Researcher: What is the target, and where does the binder sit on it?

Modeller: It is a DUF835 domain-containing protein from Thermococcus sp., possibly just one domain of it. The binder, a nanobody, sits on a mostly helical surface with both hydrophobic and charged side chains. Every structure and outcome here is a computed prediction, with no laboratory measurement behind it.

Researcher: The target sequence is: MMSLRNRPRSSGRRVVDYRRLPSILKASAGNNLVISRRPPEELEKYGVDYIWVAKVPHPKAIPPSKLHVIEQEVWDRLQREGSNVILDATEYLMIENGVEPTLRFIGKLRDITILHGGEFYVTVSDGLEGRVLSVLRRIVE

The starting nanobody is: QVQLQESGGGLVQPGGSLRLSCAASGSTISDYLLGWYRQPPGKQREWVATIFSLGSPGYADSVKGRFAISRDNAKNTVYLQMNDLKPEDTAVYYCNADNYQYDSWGQGTQVTVSS

The two are predicted to dock like this:
């Protein structure tokens, strides 16, 4: 496993392995908004606000194809209270919308988060292509 | 891809008002993120206002309370109502539409606030 100390010249702390999400949330007391494809049962254990990226009917669910709806829900939530934002659905959104639209969406979420005083994080898996990962880091880091 | 045309700019005295319009053609604006940006003389372009796809607005701190963004989907148009204008509002104002696949910009309309 590559250590965070071996990352390139940036701090490299904002694009993180998806397996670290539980420990990040346990260590990060307070205001986090998680946009994730993980089941609500798991997210509710962490006691965080969340948007579930899913195609099924559910009060917290927004379909992956509805990037505009996800973006406005993030905006509306951050208008009520500033928060860190963690996107834990990157590859799923890329499969559903394409790589470029997802990268543009990620940039807009980052901008919204920073505008409201929060920090923006993205989880990735081992399967993300290296060129895409490099672009993602330039957007987020 | 949507095409955008701004109008409504001009010369106005401090404290005055203007309404900018941005007419869209080639596509409907209903699912677009719509916004206004401005470029003051000798400065970089800066964000002014956004209206999200379901109608929530957002404003830069420098214009909050004085400017109002709105949309009229039937006319395929987005507006910026600018009140209590100040000399520092002098800029070329640009309309933007973004659907995550493409973003489009208008040609700009000049707003000059001068006594």
């Amino acid at each position: 496993m590559m250590s965070l100390r071996n990352r390139p010249r940036s701090s490299g702390r904002r694009v993180v392995d998806y397996r670290r999400l539980p420990s990040i949330l346990k260590a990060s007391a307070g205001n986090n908004l998680v946009i994730s494809r993980r089941p609500p049962e798991e997210l509710e254990k962490y006691g965080v606000d969340y948007i579930w990226v899913a195609k099924v009917p559910h009060p917290k669910a927004i379909p992956p194809s509805k990037l505009h709806v996800i973006e406005q829900e993030v905006w509306d939530r951050l208008q009520r209270e500033g928060s860190n934002v963690i996107l834990d659905a990157t590859e799923y959104l890329m499969i559903e919308n394409g790589v470029e639209p997802t990268l543009r969406f990620i940039g807009k979420l980052r901008d919204i988060t920073i505008l409201h005083g929060g920090e923006f994080y993205v989880t990735v898996s081992d399967g993300l292509e290296g060129r895409v990962l490099s672009v993602l880091r330039r957007i987020v880091e | 891809q949507v095409q955008l045309q701004e109008s409504g700019g001009g010369l106005v005295q401090p404290g005055g008002s203007l309404r900018l319009s941005c007419a869209a053609s080639g596509s409907t604006i209903s699912d677009y993120l719509l916004g206004w940006y401005r470029q003051p003389p000798g400065k970089q372009r800066e964000w002014v206002a956004t209206i999200f796809s379901l109608g929530s607005p957002g404003y830069a701190d420098s214009v909050k309370g004085r400017f109002a963004i709105s949309r009229d989907n039937a006319k395929n148009t987005v507006y910026l109502q600018m009140n209590d204008l100040k000399p520092e509002d002098t800029a070329v104002y640009y309309c933007n539409a973004d659907n995550y696949q493409y973003d489009s910009w208008g040609q700009g309309t000049q707003v000059t606030v001068s006594s």

Numbering runs sequentially along each chain, with no antibody scheme, and every edit is in the binder. The first step combines D31H and L33E in CDR1 with S56Y in CDR2. What do the old residues touch?

Modeller: D31 grazes the target's H68, L33 rests against its K108, and S56 hydrogen-bonds to its Q72 and D76. Predicted binding is greatly reduced, and the variant has no reliable placement. Tyrosine may be too large for the serine's polar niche, but the edits cannot be judged separately.

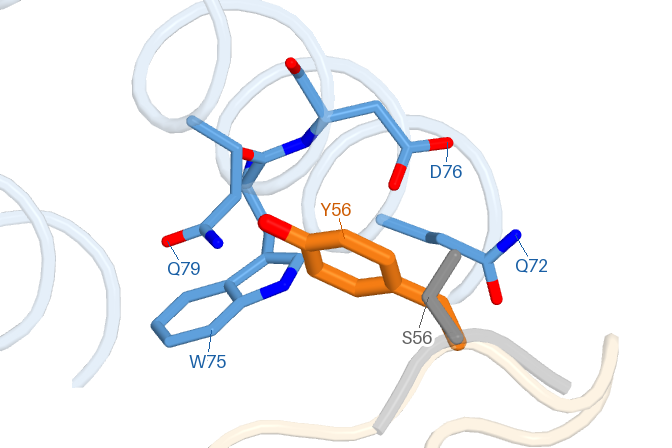
S56Y overlaid on the earlier pose near Q72, W75, D76 and Q79, with the old side chain gray, the new one orange and target residues blue. Throughout, dashed lines are the polar contacts of just the one model drawn; the discussion ignores those that don't recur across predictions.

Researcher: What about L54G in CDR2?

Modeller: L54 lies against the target's V69 and Q72, and its backbone hydrogen-bonds to Q72. The variant scores far below the starting design, with no dependable pose. Glycine removes the hydrophobic contact and loosens the loop, which this version of the binder apparently cannot afford.

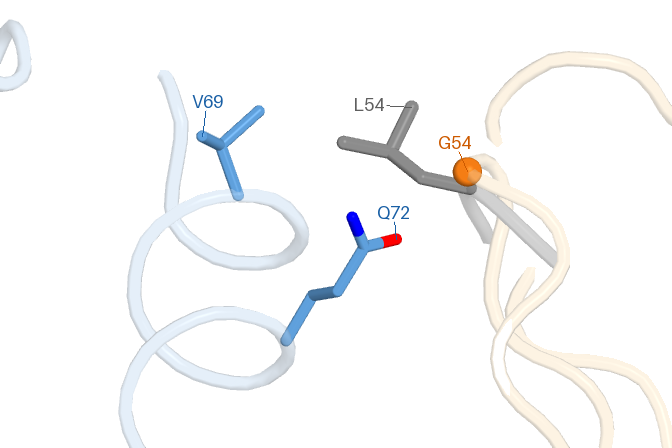
L54G beside target residues V69 and Q72.

Researcher: And L54F together with N99D and Y100I in CDR3?

Modeller: L54 covers V69 and Q72, while N99 has no consistent partner. Y100 nestles among the target's L67, H68, P101, F105 and K108, hydrogen-bonding to E71 and, through its backbone, to R104. The modelled interface deteriorates sharply, leaving the pose uncertain. Isoleucine lacks tyrosine's ring and hydroxyl, a plausible cause, though the other edits may contribute.

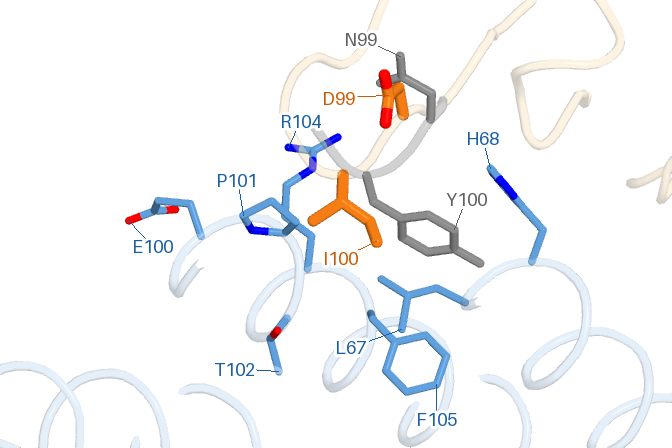
Y100I and N99D overlaid on the earlier pose, near target residues including L67, H68, P101, R104 and F105.

Researcher: How does Y102D fare, further along CDR3?

Modeller: Y102 only brushes the target's R104. Predicted binding is essentially unchanged, so the starting design stays. The aspartate is just as marginal a neighbor, and probably sits too far out to form a useful salt bridge with the arginine.

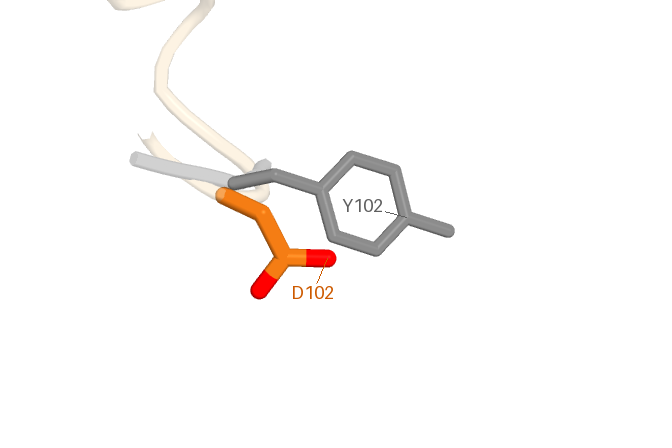
Y102D, with no target residue close enough to be drawn.

Researcher: Suppose F52V and P57D in CDR2 come with Y100E.

Modeller: F52 lies across the target's E71, Q72, W75 and I112. The backbone of P57 hydrogen-bonds to W75, and Y100 fills the pocket by L67 and F105. This combination underperforms badly in silico and finds no convincing pose. It removes both aromatic rings and could put a negative charge near the target's E71, so several explanations are possible.

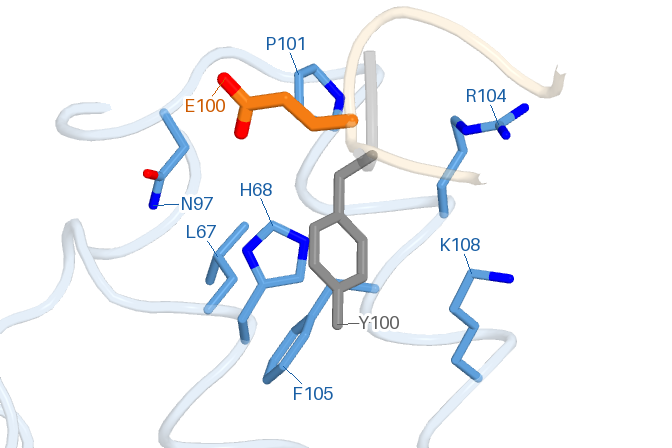
Y100E overlaid on the earlier pose, among target residues including L67, H68, P101, F105 and K108.

Researcher: What does F52T do by itself?

Modeller: It replaces the ring that spans the target's E71, Q72, W75 and I112. The variant is predicted to bind much more weakly, and its position is unresolved. This time the loss belongs to one edit. A short, branched side chain probably cannot cover the helix face as phenylalanine does.

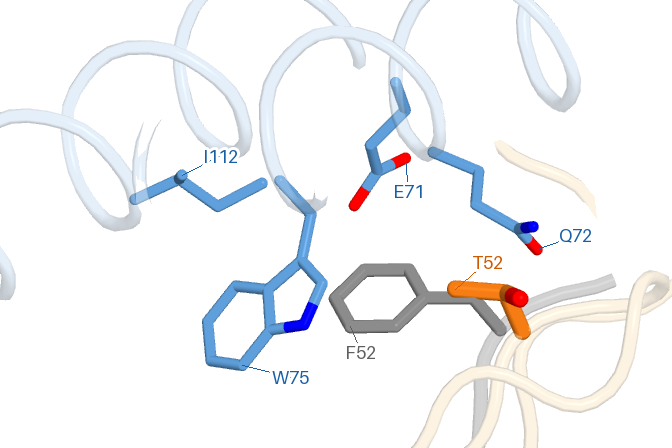
F52T overlaid on the earlier pose, facing target residues E71, Q72, W75 and I112.

Researcher: Take G58W, at the end of CDR2.

Modeller: G58 makes only glancing contact with the target's W75. Predicted binding is heavily reduced, with no trustworthy pose. A residue with little contact can still matter: there may be no room for a side chain here, or the backbone may need a shape that glycine adopts most easily.

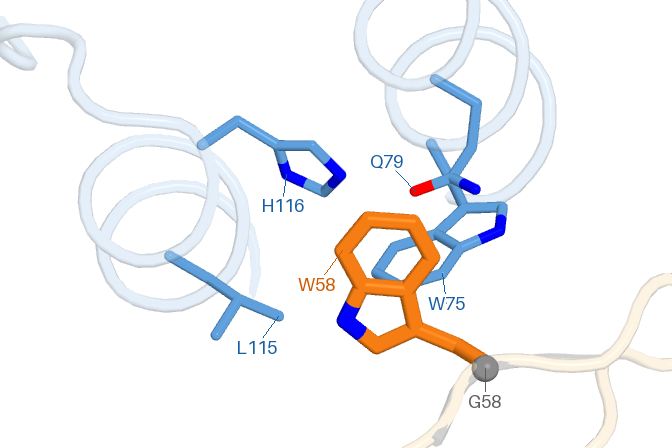
G58W overlaid on the earlier pose, near target residues W75, Q79, L115 and H116.

Researcher: What happens with D31S, G58S and D98R?

Modeller: D31 and G58 skim the target's H68 and W75, respectively. D98, in CDR3, forms salt bridges with its R104 and K108. The result scores far below the best design so far and has no settled pose. Arginine would face positive charges where aspartate complements them, although losing G58 could also account for the drop.

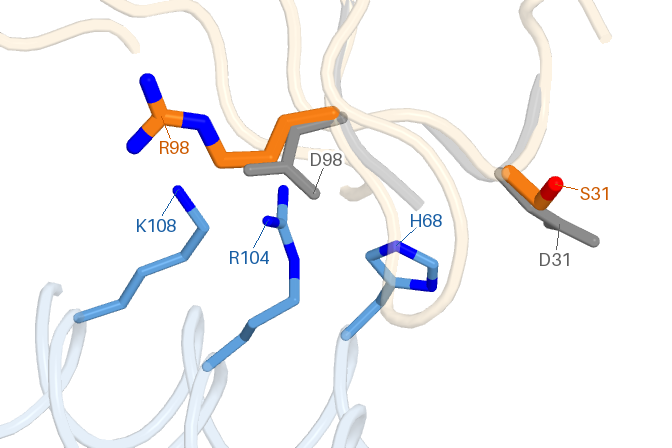
D98R and D31S overlaid on the earlier pose, with target residues H68, R104 and K108.

Researcher: And P57T alone?

Modeller: P57 meets the target through a backbone hydrogen bond to W75. The modelled interface improves, and this becomes the best design so far. T57 keeps that bond, while the binder's F52 loses contact with the target's I112. The contacts don't explain the gain, though releasing proline's backbone constraint may let CDR2 settle better.

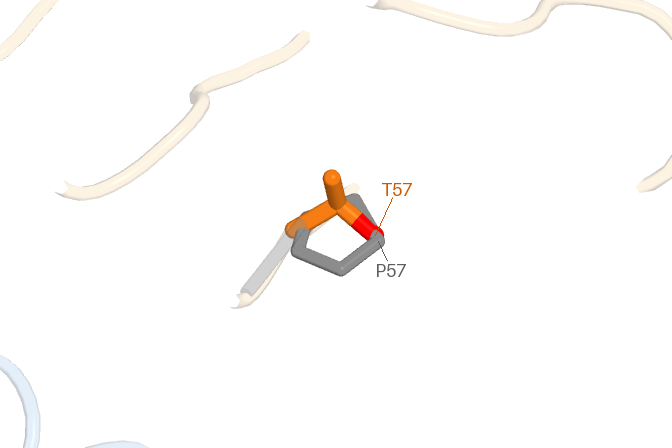
P57T, with no target residue near enough to be shown.

Researcher: With T57 in place, what does Y102W do?

Modeller: Y102 is still at the fringe of the target's R104. The variant scores about level with the best design so far and is not kept. Tryptophan also makes only slight contact. Since neither an acid nor a larger ring matters much, this position probably lies outside the working interface.

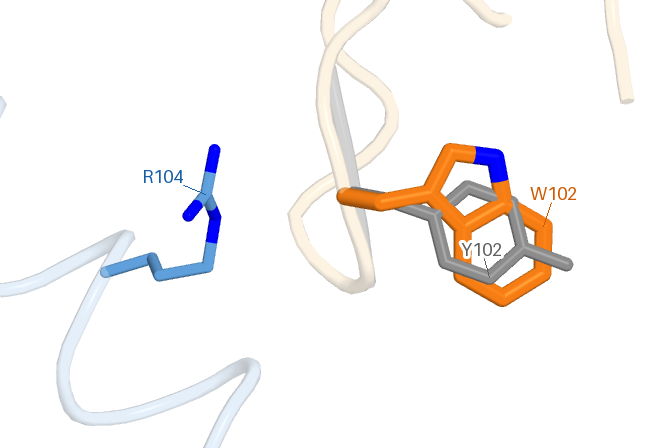
Y102W beside target residue R104.

Researcher: How about S56T?

Modeller: S56 sits against the target's Q72 and hydrogen-bonds to both Q72 and D76. The variant underperforms by a wide margin in silico, without a credible pose. Threonine retains the hydroxyl, so the likely trouble is its extra methyl group, which could crowd the site or turn the hydroxyl away.

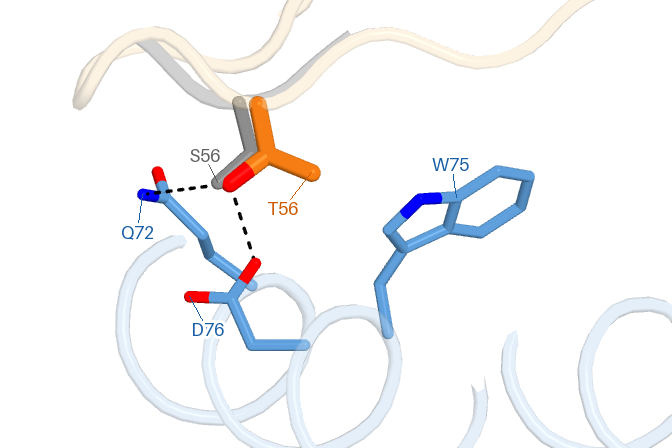
S56T next to target residues Q72, W75 and D76.

Researcher: Consider T50H and S56G in CDR2, along with Y100P.

Modeller: T50 has no lasting target contact, S56 bonds to Q72 and D76, and Y100 occupies the pocket beside the target's F105. Predicted binding is severely reduced, and no clear pose emerges. Glycine gives up the serine hydroxyl, and proline gives up the tyrosine ring while constraining CDR3. Either could matter, as could the larger residue at 50.

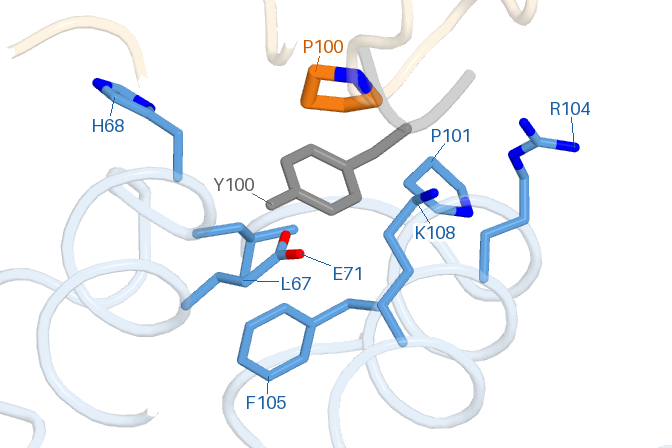
Y100P overlaid on the earlier pose, among target residues including L67, H68, E71, F105 and K108.

Researcher: What of F52I, S53T and D98E together?

Modeller: F52 covers the target's E71, Q72 and W75, S53 leans on H68, and D98 pairs with R104 and K108. The modelled interface deteriorates greatly, with no dependable placement. Each edit preserves broad chemistry but alters shape or length. Loss of the ring would fit the F52T result, though it is not isolated here.

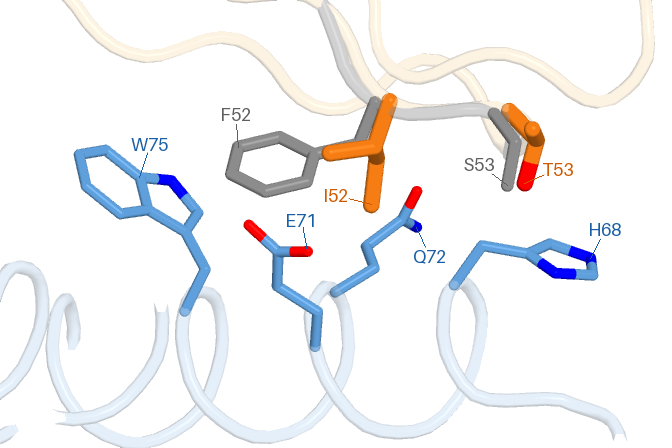
F52I and S53T overlaid on the earlier pose, by target residues H68, E71, Q72 and W75.

Researcher: What comes of G58V?

Modeller: G58 is just within reach of the target's W75. With valine, the design is predicted to bind far more weakly and has no well-defined pose. Valine is much smaller than tryptophan, so this strengthens the inference that the position needs glycine's minimal size or backbone freedom.

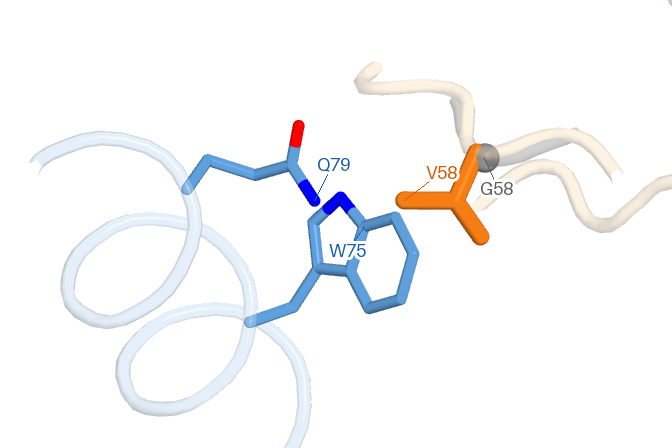
G58V overlaid on the earlier pose, near target residues W75 and Q79.

Researcher: And L54H?

Modeller: L54 still contacts the target's V69 and Q72, with a backbone bond to Q72. The variant scores well below the best design so far, and its pose is doubtful. A rigid, polar ring may fit poorly beside V69. The earlier variant containing L54F is consistent with rings being awkward here, though it carries other edits.

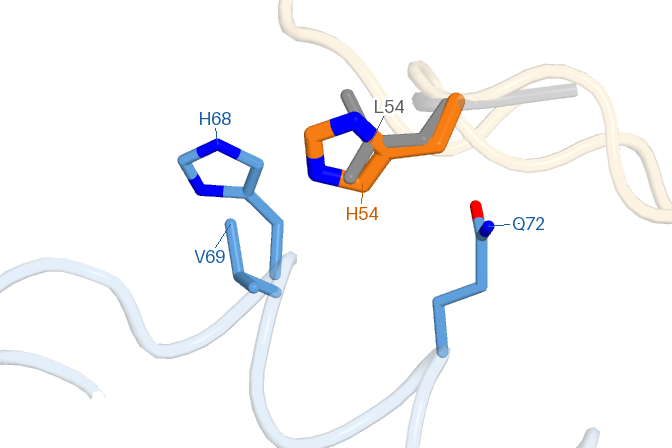
L54H overlaid on the earlier pose, beside target residues H68, V69 and Q72.

Researcher: What does L33T do in CDR1?

Modeller: L33 rests against the target's K108. The variant outperforms the best design so far in silico and takes its place. T33 trades that contact for a hydrogen bond to the target's E71, and the binder's D31 now lies against H68. A small hydroxyl side chain plausibly suits this charged patch better than leucine.

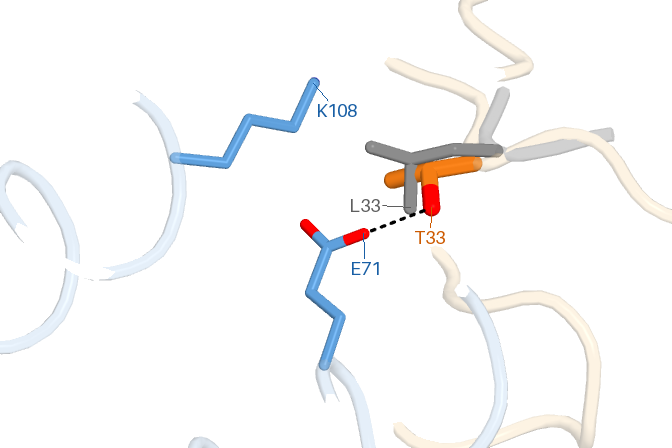
L33T with target residues E71 and K108.

Researcher: On the design with T33 and T57, what about T28S, L54G and Y102D?

Modeller: T28, in CDR1, has no persistent target contact. L54 touches V69 and Q72, and Y102 grazes R104. Predicted binding is improved, and all these edits are carried forward. G54 keeps the backbone bond to Q72, while S28 and D102 have no regular partners. The binder's D31 gains a salt bridge to the target's K66 and hydrogen-bonds to H68 through both side chain and backbone. Those bonds replace its packing against H68, and the T33 bond to E71 and the S53 contact with H68 also disappear.

The binder may shift slightly, bringing CDR1 into a better position, but no single edit can take the credit. L54G alone is strongly unfavorable in the starting design, so its effect appears to depend on the surrounding sequence.

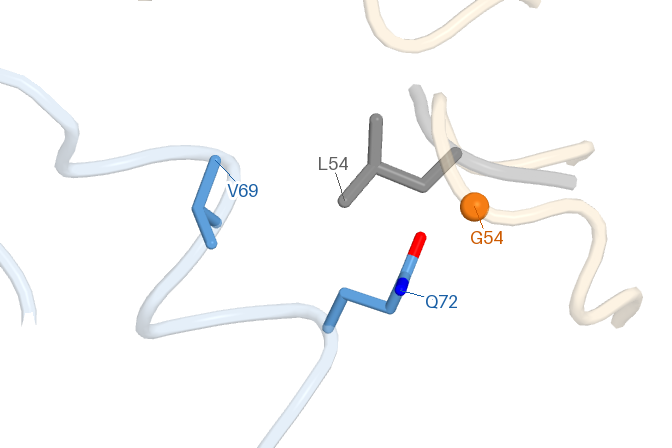
L54G in this combination, beside target residues V69 and Q72.

Researcher: Which design is best overall?

Modeller: The one carrying T28S, L33T, L54G, P57T and Y102D. It scores far above the starting design, and its interface is predicted with confidence.

Its sequence is: QVQLQESGGGLVQPGGSLRLSCAASGSSISDYTLGWYRQPPGKQREWVATIFSGGSTGYADSVKGRFAISRDNAKNTVYLQMNDLKPEDTAVYYCNADNYQDDSWGQGTQVTVSS

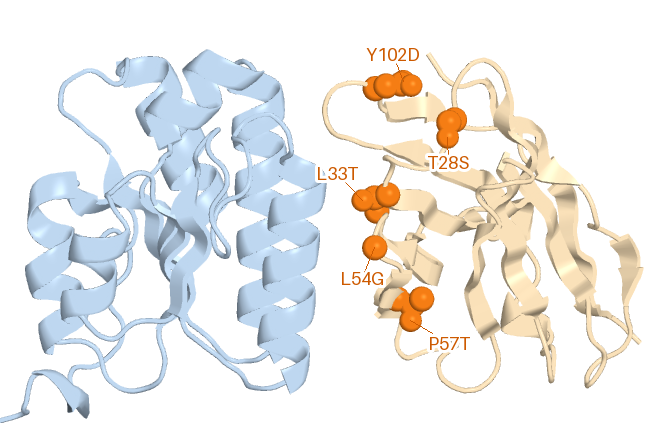
The whole final complex, with the target pale blue, the binder pale orange and side chains that differ from the start as orange spheres.

Researcher: So what does this target want from a binder?

Modeller: The predictions favor a phenylalanine at binder position 52, lying across the target's E71, Q72 and W75. They also retain Y100, which sits among L67, H68, R104, F105 and K108 and hydrogen-bonds to E71. Acids complement the target's basic residues, with D98 meeting R104 and K108, and D31 meeting K66. The case for Y100, D98 and D31 rests on contacts and combined edits.

CDR2 reads the helix largely through its backbone, with S53 and G54 bonding to the target's Q72 and T57 to W75, while the S56 side chain bonds to D76. Threonine is favored over the starting residues at 33 and 57, and position 102 is tolerant.

The predictions argue against shrinking F52, enlarging S56, adding a side chain at G58 or placing histidine at 54, and probably against a positive charge at 98. Glycine at 54 is favored only in the company of the other retained edits.